A protein surface that mixes charged side chains with exposed backbone poses an awkward chemical problem. Water already satisfies its polar groups, so a binder must compensate for the water it displaces, through hydrogen bonds, close packing or both. The site considered here, on a copper ion binding protein from Cytophagales, presented this problem across helix, strand and loop. The binder was a nanobody of 113 residues.

Target sequence: MIDLKVSDWPGQSDIFQTVEFQTIELPVKGMTCSGCESHVTHAVGELAGVKEVKASYEKGNAIVKYDPDKVEKDKIVEAINKTGYKVVEKPNNQ

Starting nanobody: EVQLVESGGGVVQPGGSLRLSCVASRIIDGLNAMAWYRQTPGNQRDWLATIFTSGNILYADSVKGRFTVSRDNAKNTVYLQMNSLRPEDTALYYCRDNYYDYWGQGTLVTVSS

Predicted structure:
Amino acid sequence: MIDLKVSDWPGQSDIFQTVEFQTIELPVKGMTCSGCESHVTHAVGELAGVKEVKASYEKGNAIVKYDPDKVEKDKIVEAINKTGYKVVEKPNNQ
Amino acid sequence: EVQLVESGGGVVQPGGSLRLSCVASRIIDGLNAMAWYRQTPGNQRDWLATIFTSGNILYADSVKGRFTVSRDNAKNTVYLQMNSLRPEDTALYYCRDNYYDYWGQGTLVTVSS
Repeated sequence: MIDLKVSDWPGQSDIFQTVEFQTIELPVKGMTCSGCESHVTHAVGELAGVKEVKASYEKGNAIVKYDPDKVEKDKIVEAINKTGYKVVEKPNNQ
Repeated sequence: EVQLVESGGGVVQPGGSLRLSCVASRIIDGLNAMAWYRQTPGNQRDWLATIFTSGNILYADSVKGRFTVSRDNAKNTVYLQMNSLRPEDTALYYCRDNYYDYWGQGTLVTVSS
């Protein structure tokens, strides 16, 4: 009655989906103040599948932890660009 | 599955205060980024505030300085302290788990002179 019937986990992966979060640093141009950080942080943090977001005008970046099964990197980039600030995806692309 | 239940709404005079609560029924990895919205009839939901797992908090300009968000992870609860309430704050107030895109049922706040 006790622990002999704790659980049969044939569908453990279905119940506890292993979430593989990715953390990405996106260089962002145009942020000059804390209000700018707030716009970026709100826009990205509103996307389903984003676990954490930290935008810094001092560092010129946004660091985003997300579930790639729920949201694509391109959607994160798009969300930032819609704020009026610009993601610079490849610093050495020139 | 996460269920969100808002409470604390009611009728209050202009200038009054209310504290809303949003209780999450199940937490997998702690409370996610949680947000408060409000809605009046015939309008889209308006974003009010977001509190992130880091503790970082964002407010909409319309409520900055009057509303305060806090969280109590031990109780799986997020709060919205509303001060200096105005008639235009009358709305149905919702909390949202941003990561899962889950919404509560809403709690009604009426500010009436």

All structures and binding effects described here were predicted by computation, and none was measured. Residues are numbered sequentially along each chain, without an antibody numbering scheme.

In the starting model, the nanobody used its framework and all three binding loops, CDR1 to CDR3. It met the target's helical residues S38, T41, H42, G45 and E46, the strand residues K51 and E52, and the loop residues F21, G49, D67 and K70. Each mutant was made from the best design so far and compared with it.

The first mutant, R96N, showed a large decline in predicted affinity from the starting design. In the binder's CDR3, R96 had formed a hydrogen bond to the backbone of target E46, and with asparagine there the complex could not be modelled reliably. Asparagine can also donate hydrogen bonds, but it was probably too short to stand in for arginine. The edit was dropped.

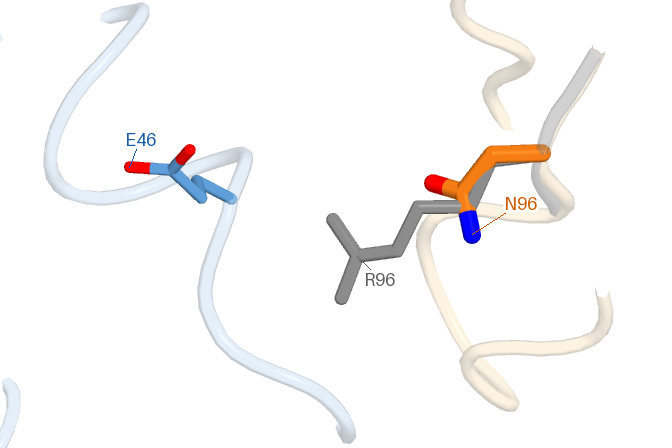
R96N is laid onto the earlier design's pose near target E46, with the old side chain gray, the new one orange and the target's residues blue. Only one of the repeated predictions is pictured each time, with dashes for its possible hydrogen bonds; the text follows the consensus of the predictions, so the two can differ.

The model suggested that T53H+Y99S hindered recognition of the target. In CDR2, T53 had hydrogen-bonded to target E52; histidine did so through its backbone and also lay against target K51, while binder N32 lost its bond to that lysine. In CDR3, serine kept the main-chain bond to target G49 and added one to the backbone of V50, but gave up the tyrosine's bond to D67 and its packing against F21, G49, K51, D67 and K70. The lost packing was a plausible cost, although the two edits could not be judged separately. Neither was kept.

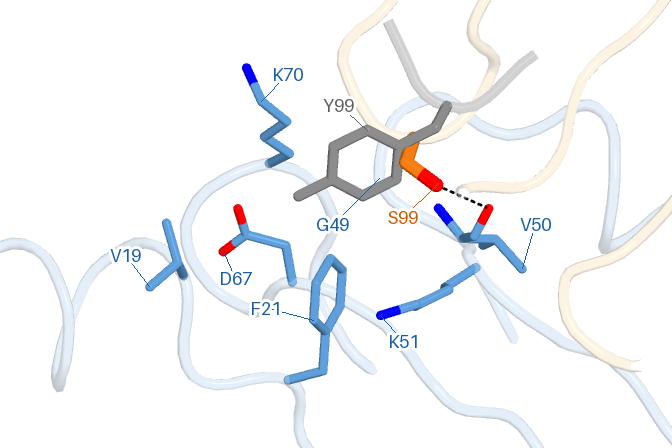
Y99S is shown with target V19, F21, G49, V50, K51, D67 and K70.

With N32R, affinity was expected to decrease. N32, in CDR1, had hydrogen-bonded to target K51, and the mutant had no dependable binding geometry. An asparagine side chain can accept a hydrogen bond from lysine, whereas arginine brings a like charge, which may explain the loss. N32 stayed.

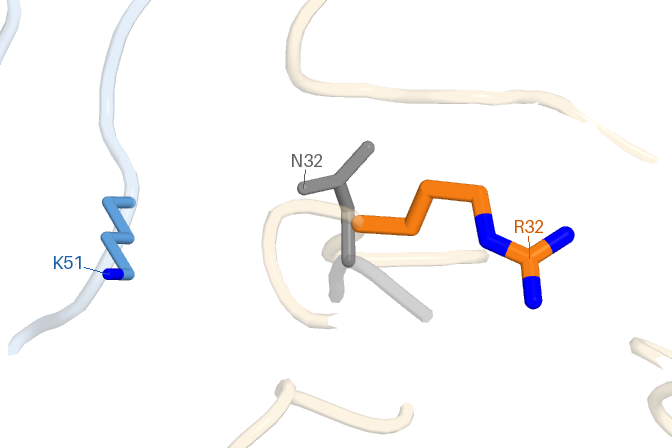
N32R is shown beside target K51.

The binder bearing T53K+R96K was predicted to engage the target far less tightly than the starting design did. The original residues had bonded to target E52 and the backbone of E46, respectively, and no trustworthy arrangement emerged for the lysines. Preserving the positive charge at position 96 did not rescue this pair, but either edit could have been responsible, and both were discarded.

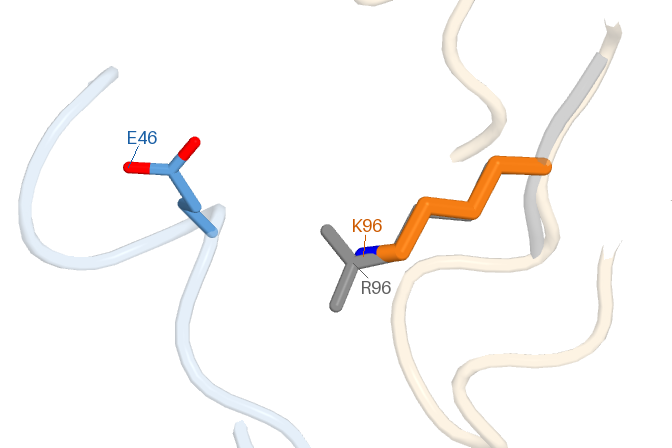
R96K is laid onto the earlier design's pose beside target E46.

Y99D was flagged as probably binding much more loosely. It replaced the broad CDR3 ring with a short carboxylate, and the nanobody could no longer be placed with confidence. Lost packing, perhaps compounded by repulsion from target D67, seemed to outweigh any attraction to target K51 and K70.

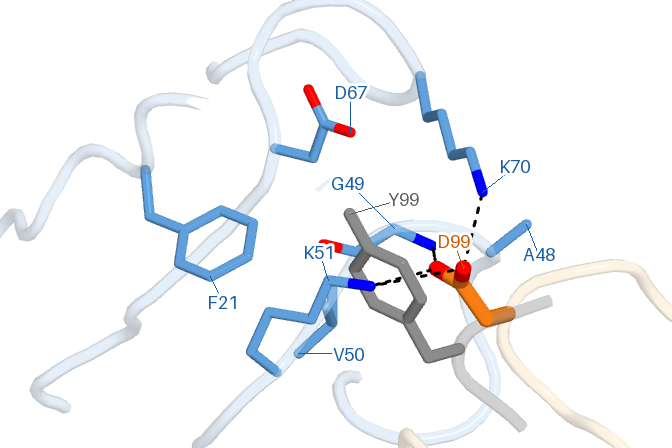
Y99D is shown with target F21, G49, K51, D67 and K70.

For Y99A, the computed affinity fell steeply. Alanine left only a methyl group where tyrosine had spanned the patch around target F21, and again no reliable complex formed in the model. Because alanine is neutral, removing the large side chain appeared sufficient to do harm. The starting design remained the best so far.

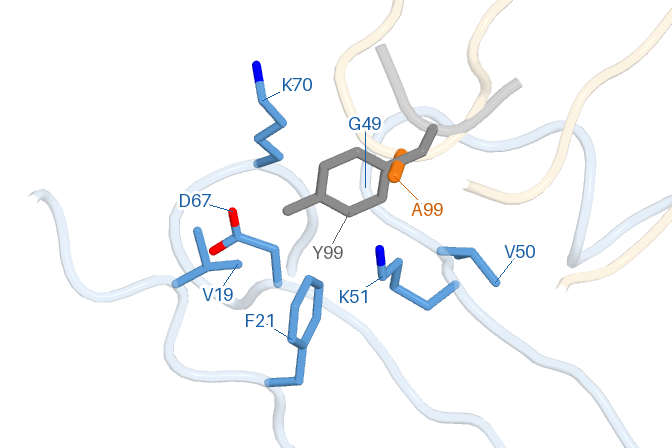
Y99A is shown with target F21, G49, K51, D67 and K70.

The calculations suggested that N56L enhanced recognition. This CDR2 position only grazed target T41, whether it held asparagine or leucine, and binder T53 and S54 both lost their hydrogen bonds to target E52. The contacts did not explain the gain, although they implied that those bonds were dispensable. N56L was carried forward.

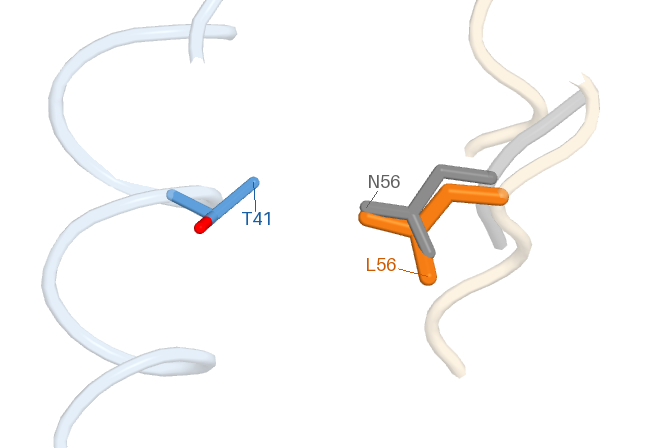
N56L is shown beside target T41.

On introducing L58Y+Y102R, affinity was expected to drop sharply. In CDR2, L58 had rested against target S38, T41 and H42; tyrosine lost H42, and the nanobody shifted. Binder Y37 now met H42, and F52 and S54 gained contacts with target E52. Position 102, in CDR3, made no consistent contact with either side chain. The larger ring may have fitted the helix poorly, but an indirect effect of Y102R could not be excluded. The pair was rejected.

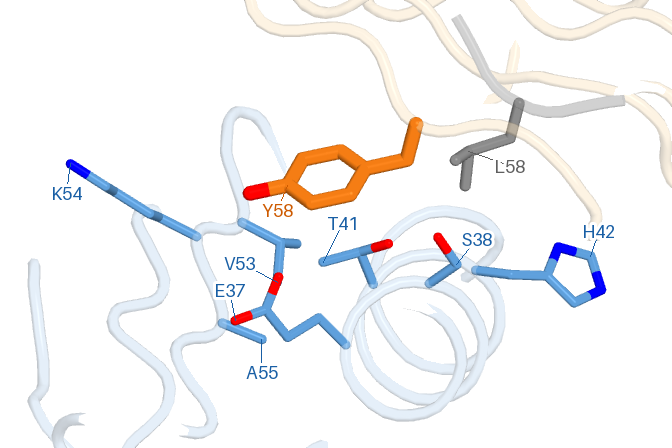
L58Y is shown with target S38, T41, H42 and neighbouring residues.

The nanobody carrying Y99L+Y102L was predicted to hold the target less tightly than the best design so far. L99 preserved packing against target F21, G49 and K51 and the main-chain bond to G49, but no longer reached V50, D67 or K70. L102 had no lasting contact. New interactions of binder T53 with target E52, and of binder D101 with target A48, did not compensate. The result was consistent with leucine covering too little of the patch, and the edits were set aside.

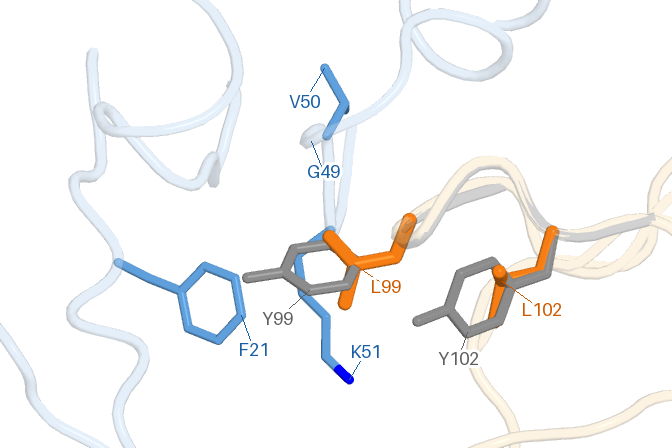
Y99L+Y102L is shown with the old binder laid onto the new pose, near target F21, G49, V50 and K51.

Y100H+Y102P was marked as a probable large loss of affinity. In CDR3, Y100 had leaned on target K70, whereas Y102 had no steady partner, and the mutant's placement was uncertain. Histidine offers a smaller, more polar ring, and proline restricts the backbone, so either might have disturbed the loop. Neither was retained.

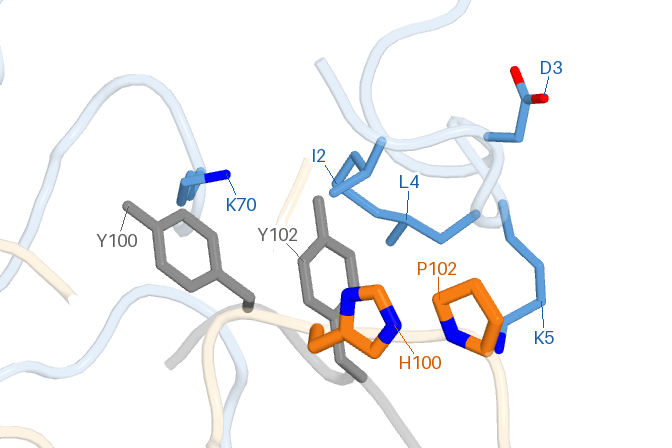
Y100H+Y102P is laid onto the earlier design's pose, with target I2, D3, L4, K5 and K70.

Predicted affinity for Y99F+Y100F improved on the best design so far. F99 kept the packing against target F21, G49, V50, K51, D67 and K70 and the main-chain bond to G49, losing only the hydrogen bond to D67. F100 still lay against target K70. A hydroxyl group that enters an interface must shed water, and one or both may have cost more than they returned. The edits were carried forward together, with the credit undivided.

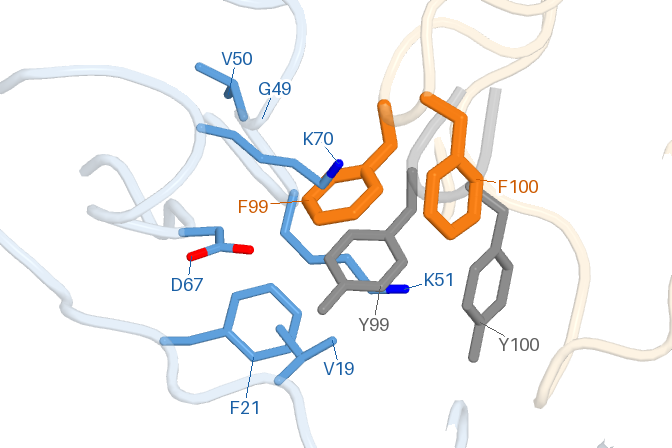
Y99F+Y100F is shown with target F21, G49, V50, K51, D67 and K70.

The model indicated that A33N strengthened recognition. Alanine at this CDR1 position had made no persistent contact, whereas asparagine hydrogen-bonded to the backbone of target V50 and K51. Its amide, both a donor and an acceptor, seemed well suited to exposed main chain, enough to offset the loss of packing between binder F52 and target G45. A33N joined the best design so far.

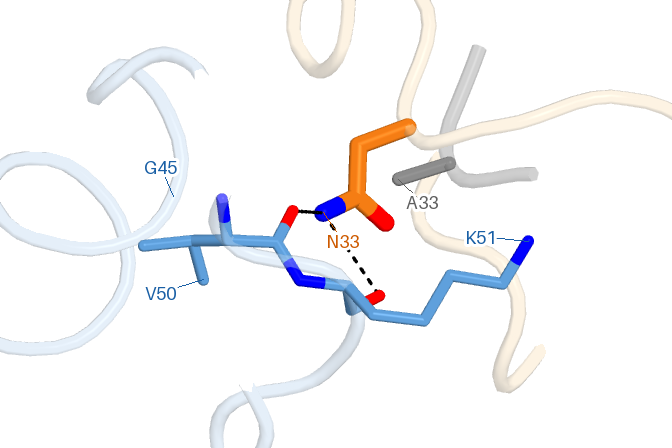
A33N is shown with target G45, V50 and K51.

With F99S, a large decrease in affinity was expected. The phenyl ring had covered the patch between target F21 and K70, and its replacement by a small polar group left no convincing bound arrangement. Serine had done less damage in T53H+Y99S, so the size of the penalty apparently depended on the rest of the binder. F99 was kept.

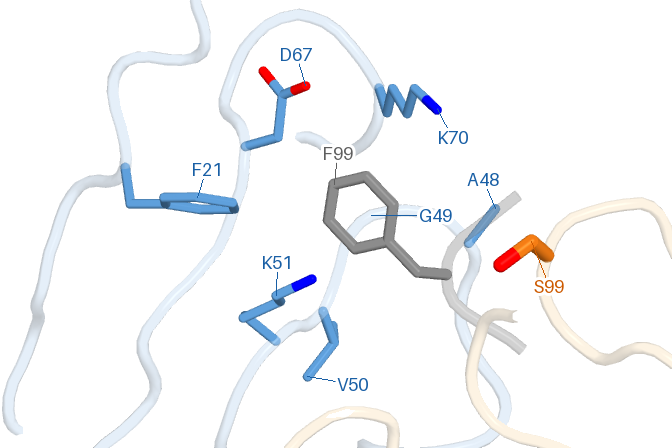
F99S is shown with target F21, G49, V50, K51, D67 and K70.

The binder bearing L58F+F99Y was modelled as engaging the target far less tightly than the best design so far. Y99 retained the ring's packing and restored the bond to target D67, and binder F52 regained target G45. F58, however, touched target S38 and T41 without H42, just as Y58 had. That repetition cast suspicion on an aromatic residue at position 58, although neither mutant tested it alone. Both edits were dropped.

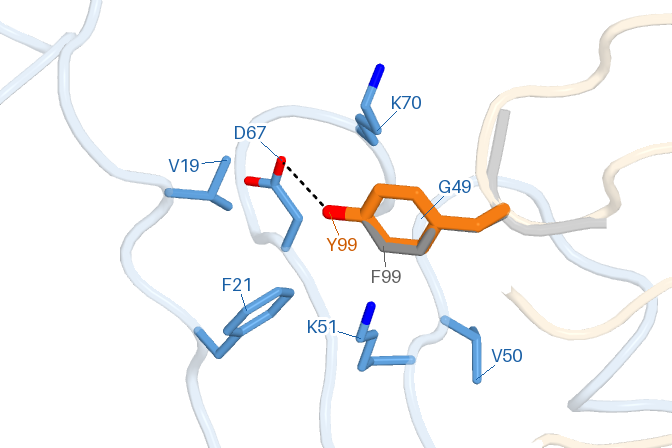
F99Y is shown with target F21, G49, V50, K51, D67 and K70.

R96Q+D101E was flagged as probably much weaker. Within CDR3, R96 had bonded to the backbone of target E46, while D101 had merely brushed target A48. The mutant yielded no reliable structure of the complex and was not kept. Glutamine lacks the reach and charge of arginine, an explanation that agreed with R96N, though D101E may have contributed.

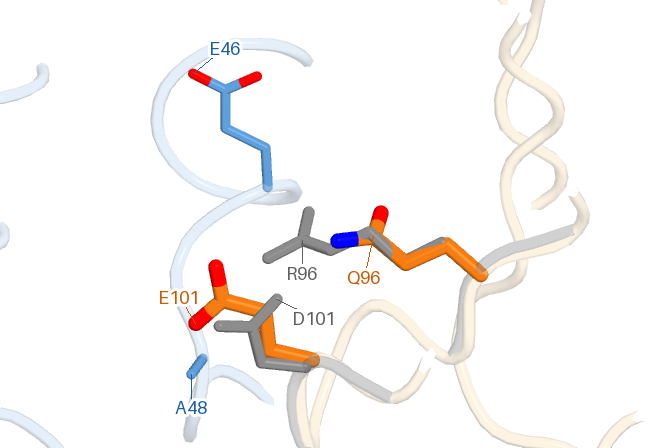
R96Q+D101E is laid onto the earlier design's pose, with target E46 and A48.

For F99N, the prediction was a steep decline from the best design so far. The model could not settle on a binding mode once the ring beside target F21 was gone. An amide had served well at binder position 33, but here it probably offered too little nonpolar surface.

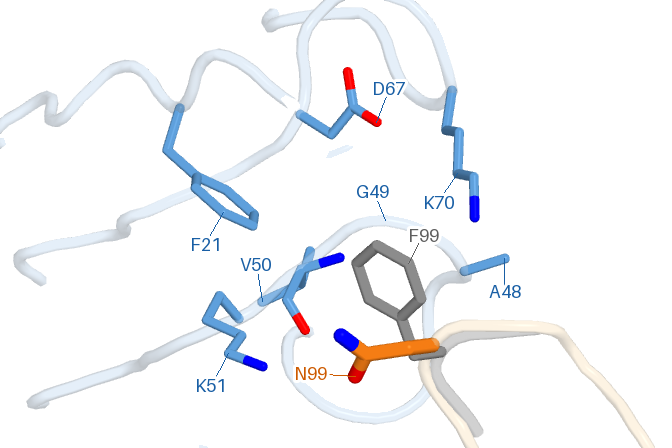
F99N is shown with target F21, G49, V50, K51, D67 and K70.

The model suggested that L58A severely hindered recognition. Leucine had packed against target S38, T41 and H42, and alanine maintained none of these contacts. This single edit isolated the leucine's contribution, which most likely came from a side chain long enough to lie along the helix. L58 stayed.

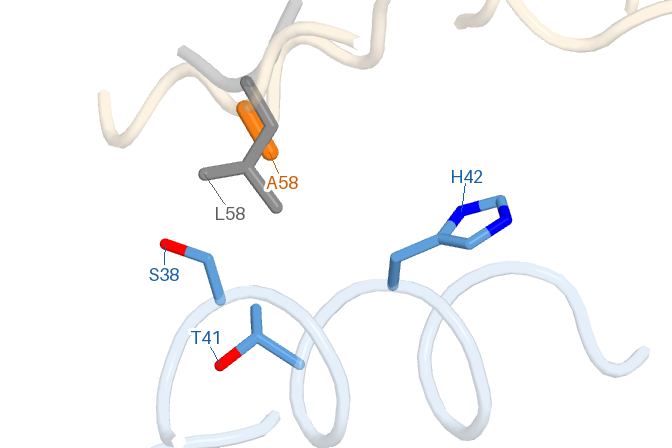
L58A is shown with target S38, T41 and H42.

In the case of F99D, affinity was expected to fall greatly. As with Y99D, exchanging the ring for a carboxylate left the binding geometry unresolved, and the edit was rejected. Target K51 and K70 might seem to invite an acid, but lysine also has a long hydrocarbon stem, and at this position they appeared more useful as packing surfaces.

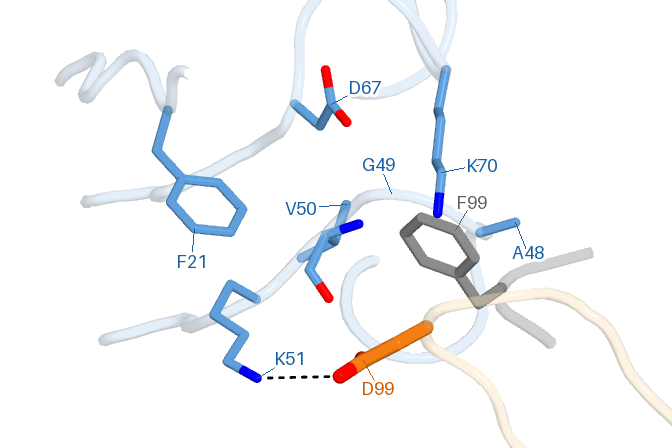
F99D is shown with target F21, G49, V50, K51, D67 and K70.

F52Q was marked as probably looser than the best design so far. In CDR2, F52 had pressed against target T41 and V53, whereas glutamine only skimmed T41, G45 and V53. A flexible polar side chain was presumably a poorer partner for the methyl groups of threonine and valine, and F52 was retained.

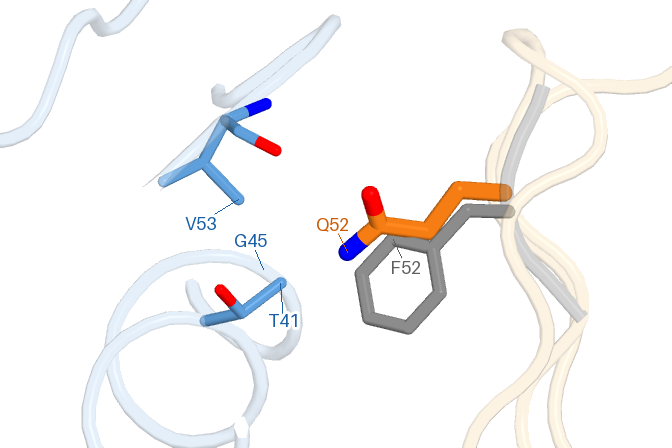
F52Q is shown with target T41, G45 and V53.

The best design overall was therefore A33N+N56L+Y99F+Y100F. It was predicted to bind far better than the starting nanobody, and its interface was modelled with confidence.

Final nanobody: EVQLVESGGGVVQPGGSLRLSCVASRIIDGLNNMAWYRQTPGNQRDWLATIFTSGLILYADSVKGRFTVSRDNAKNTVYLQMNSLRPEDTALYYCRDNFFDYWGQGTLVTVSS

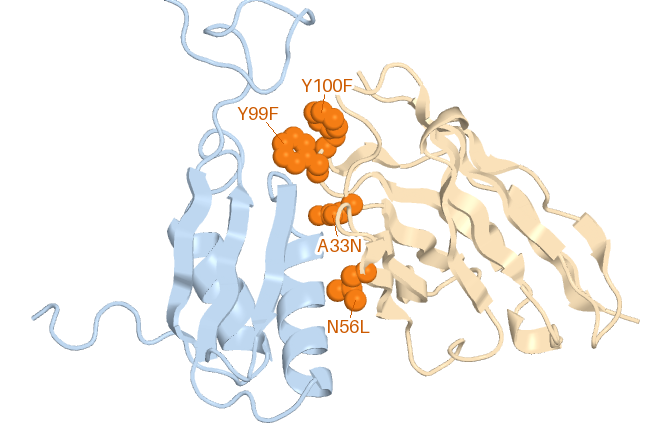
The whole final complex is shown with the target pale blue, the binder pale orange and the side chains that differ from the start as orange spheres.

Against this target, the predictions favored nonpolar packing combined with hydrogen bonds to the target's backbone. Binder position 99 called for an aromatic ring across target F21, G49, V50, K51, D67 and K70, and phenylalanine at both 99 and 100 was the best combination tried. Leucine suited position 58, against the target helix, and phenylalanine suited position 52, against target T41 and V53. Leucine was also preferred at 56, for reasons the contacts did not reveal. Among the polar residues, the predictions favored R96 for the backbone of target E46, N33 for the backbone of V50 and K51, and N32 for K51. Binder W47, on target H42, and N98, on G45 and E46, also belonged to the interface but were never varied.

The changes to avoid, by the same predictions, were small or acidic residues at binder position 99, alanine at 58, glutamine at 52, arginine at 32 and replacement of R96. Aromatic rings at 58 were also suspect, on the evidence of paired edits alone. Hydrogen bonds to target E52 and D67 could be given up in designs that improved, so they appeared to deserve less protection than the packing and the bonds to the target's main chain.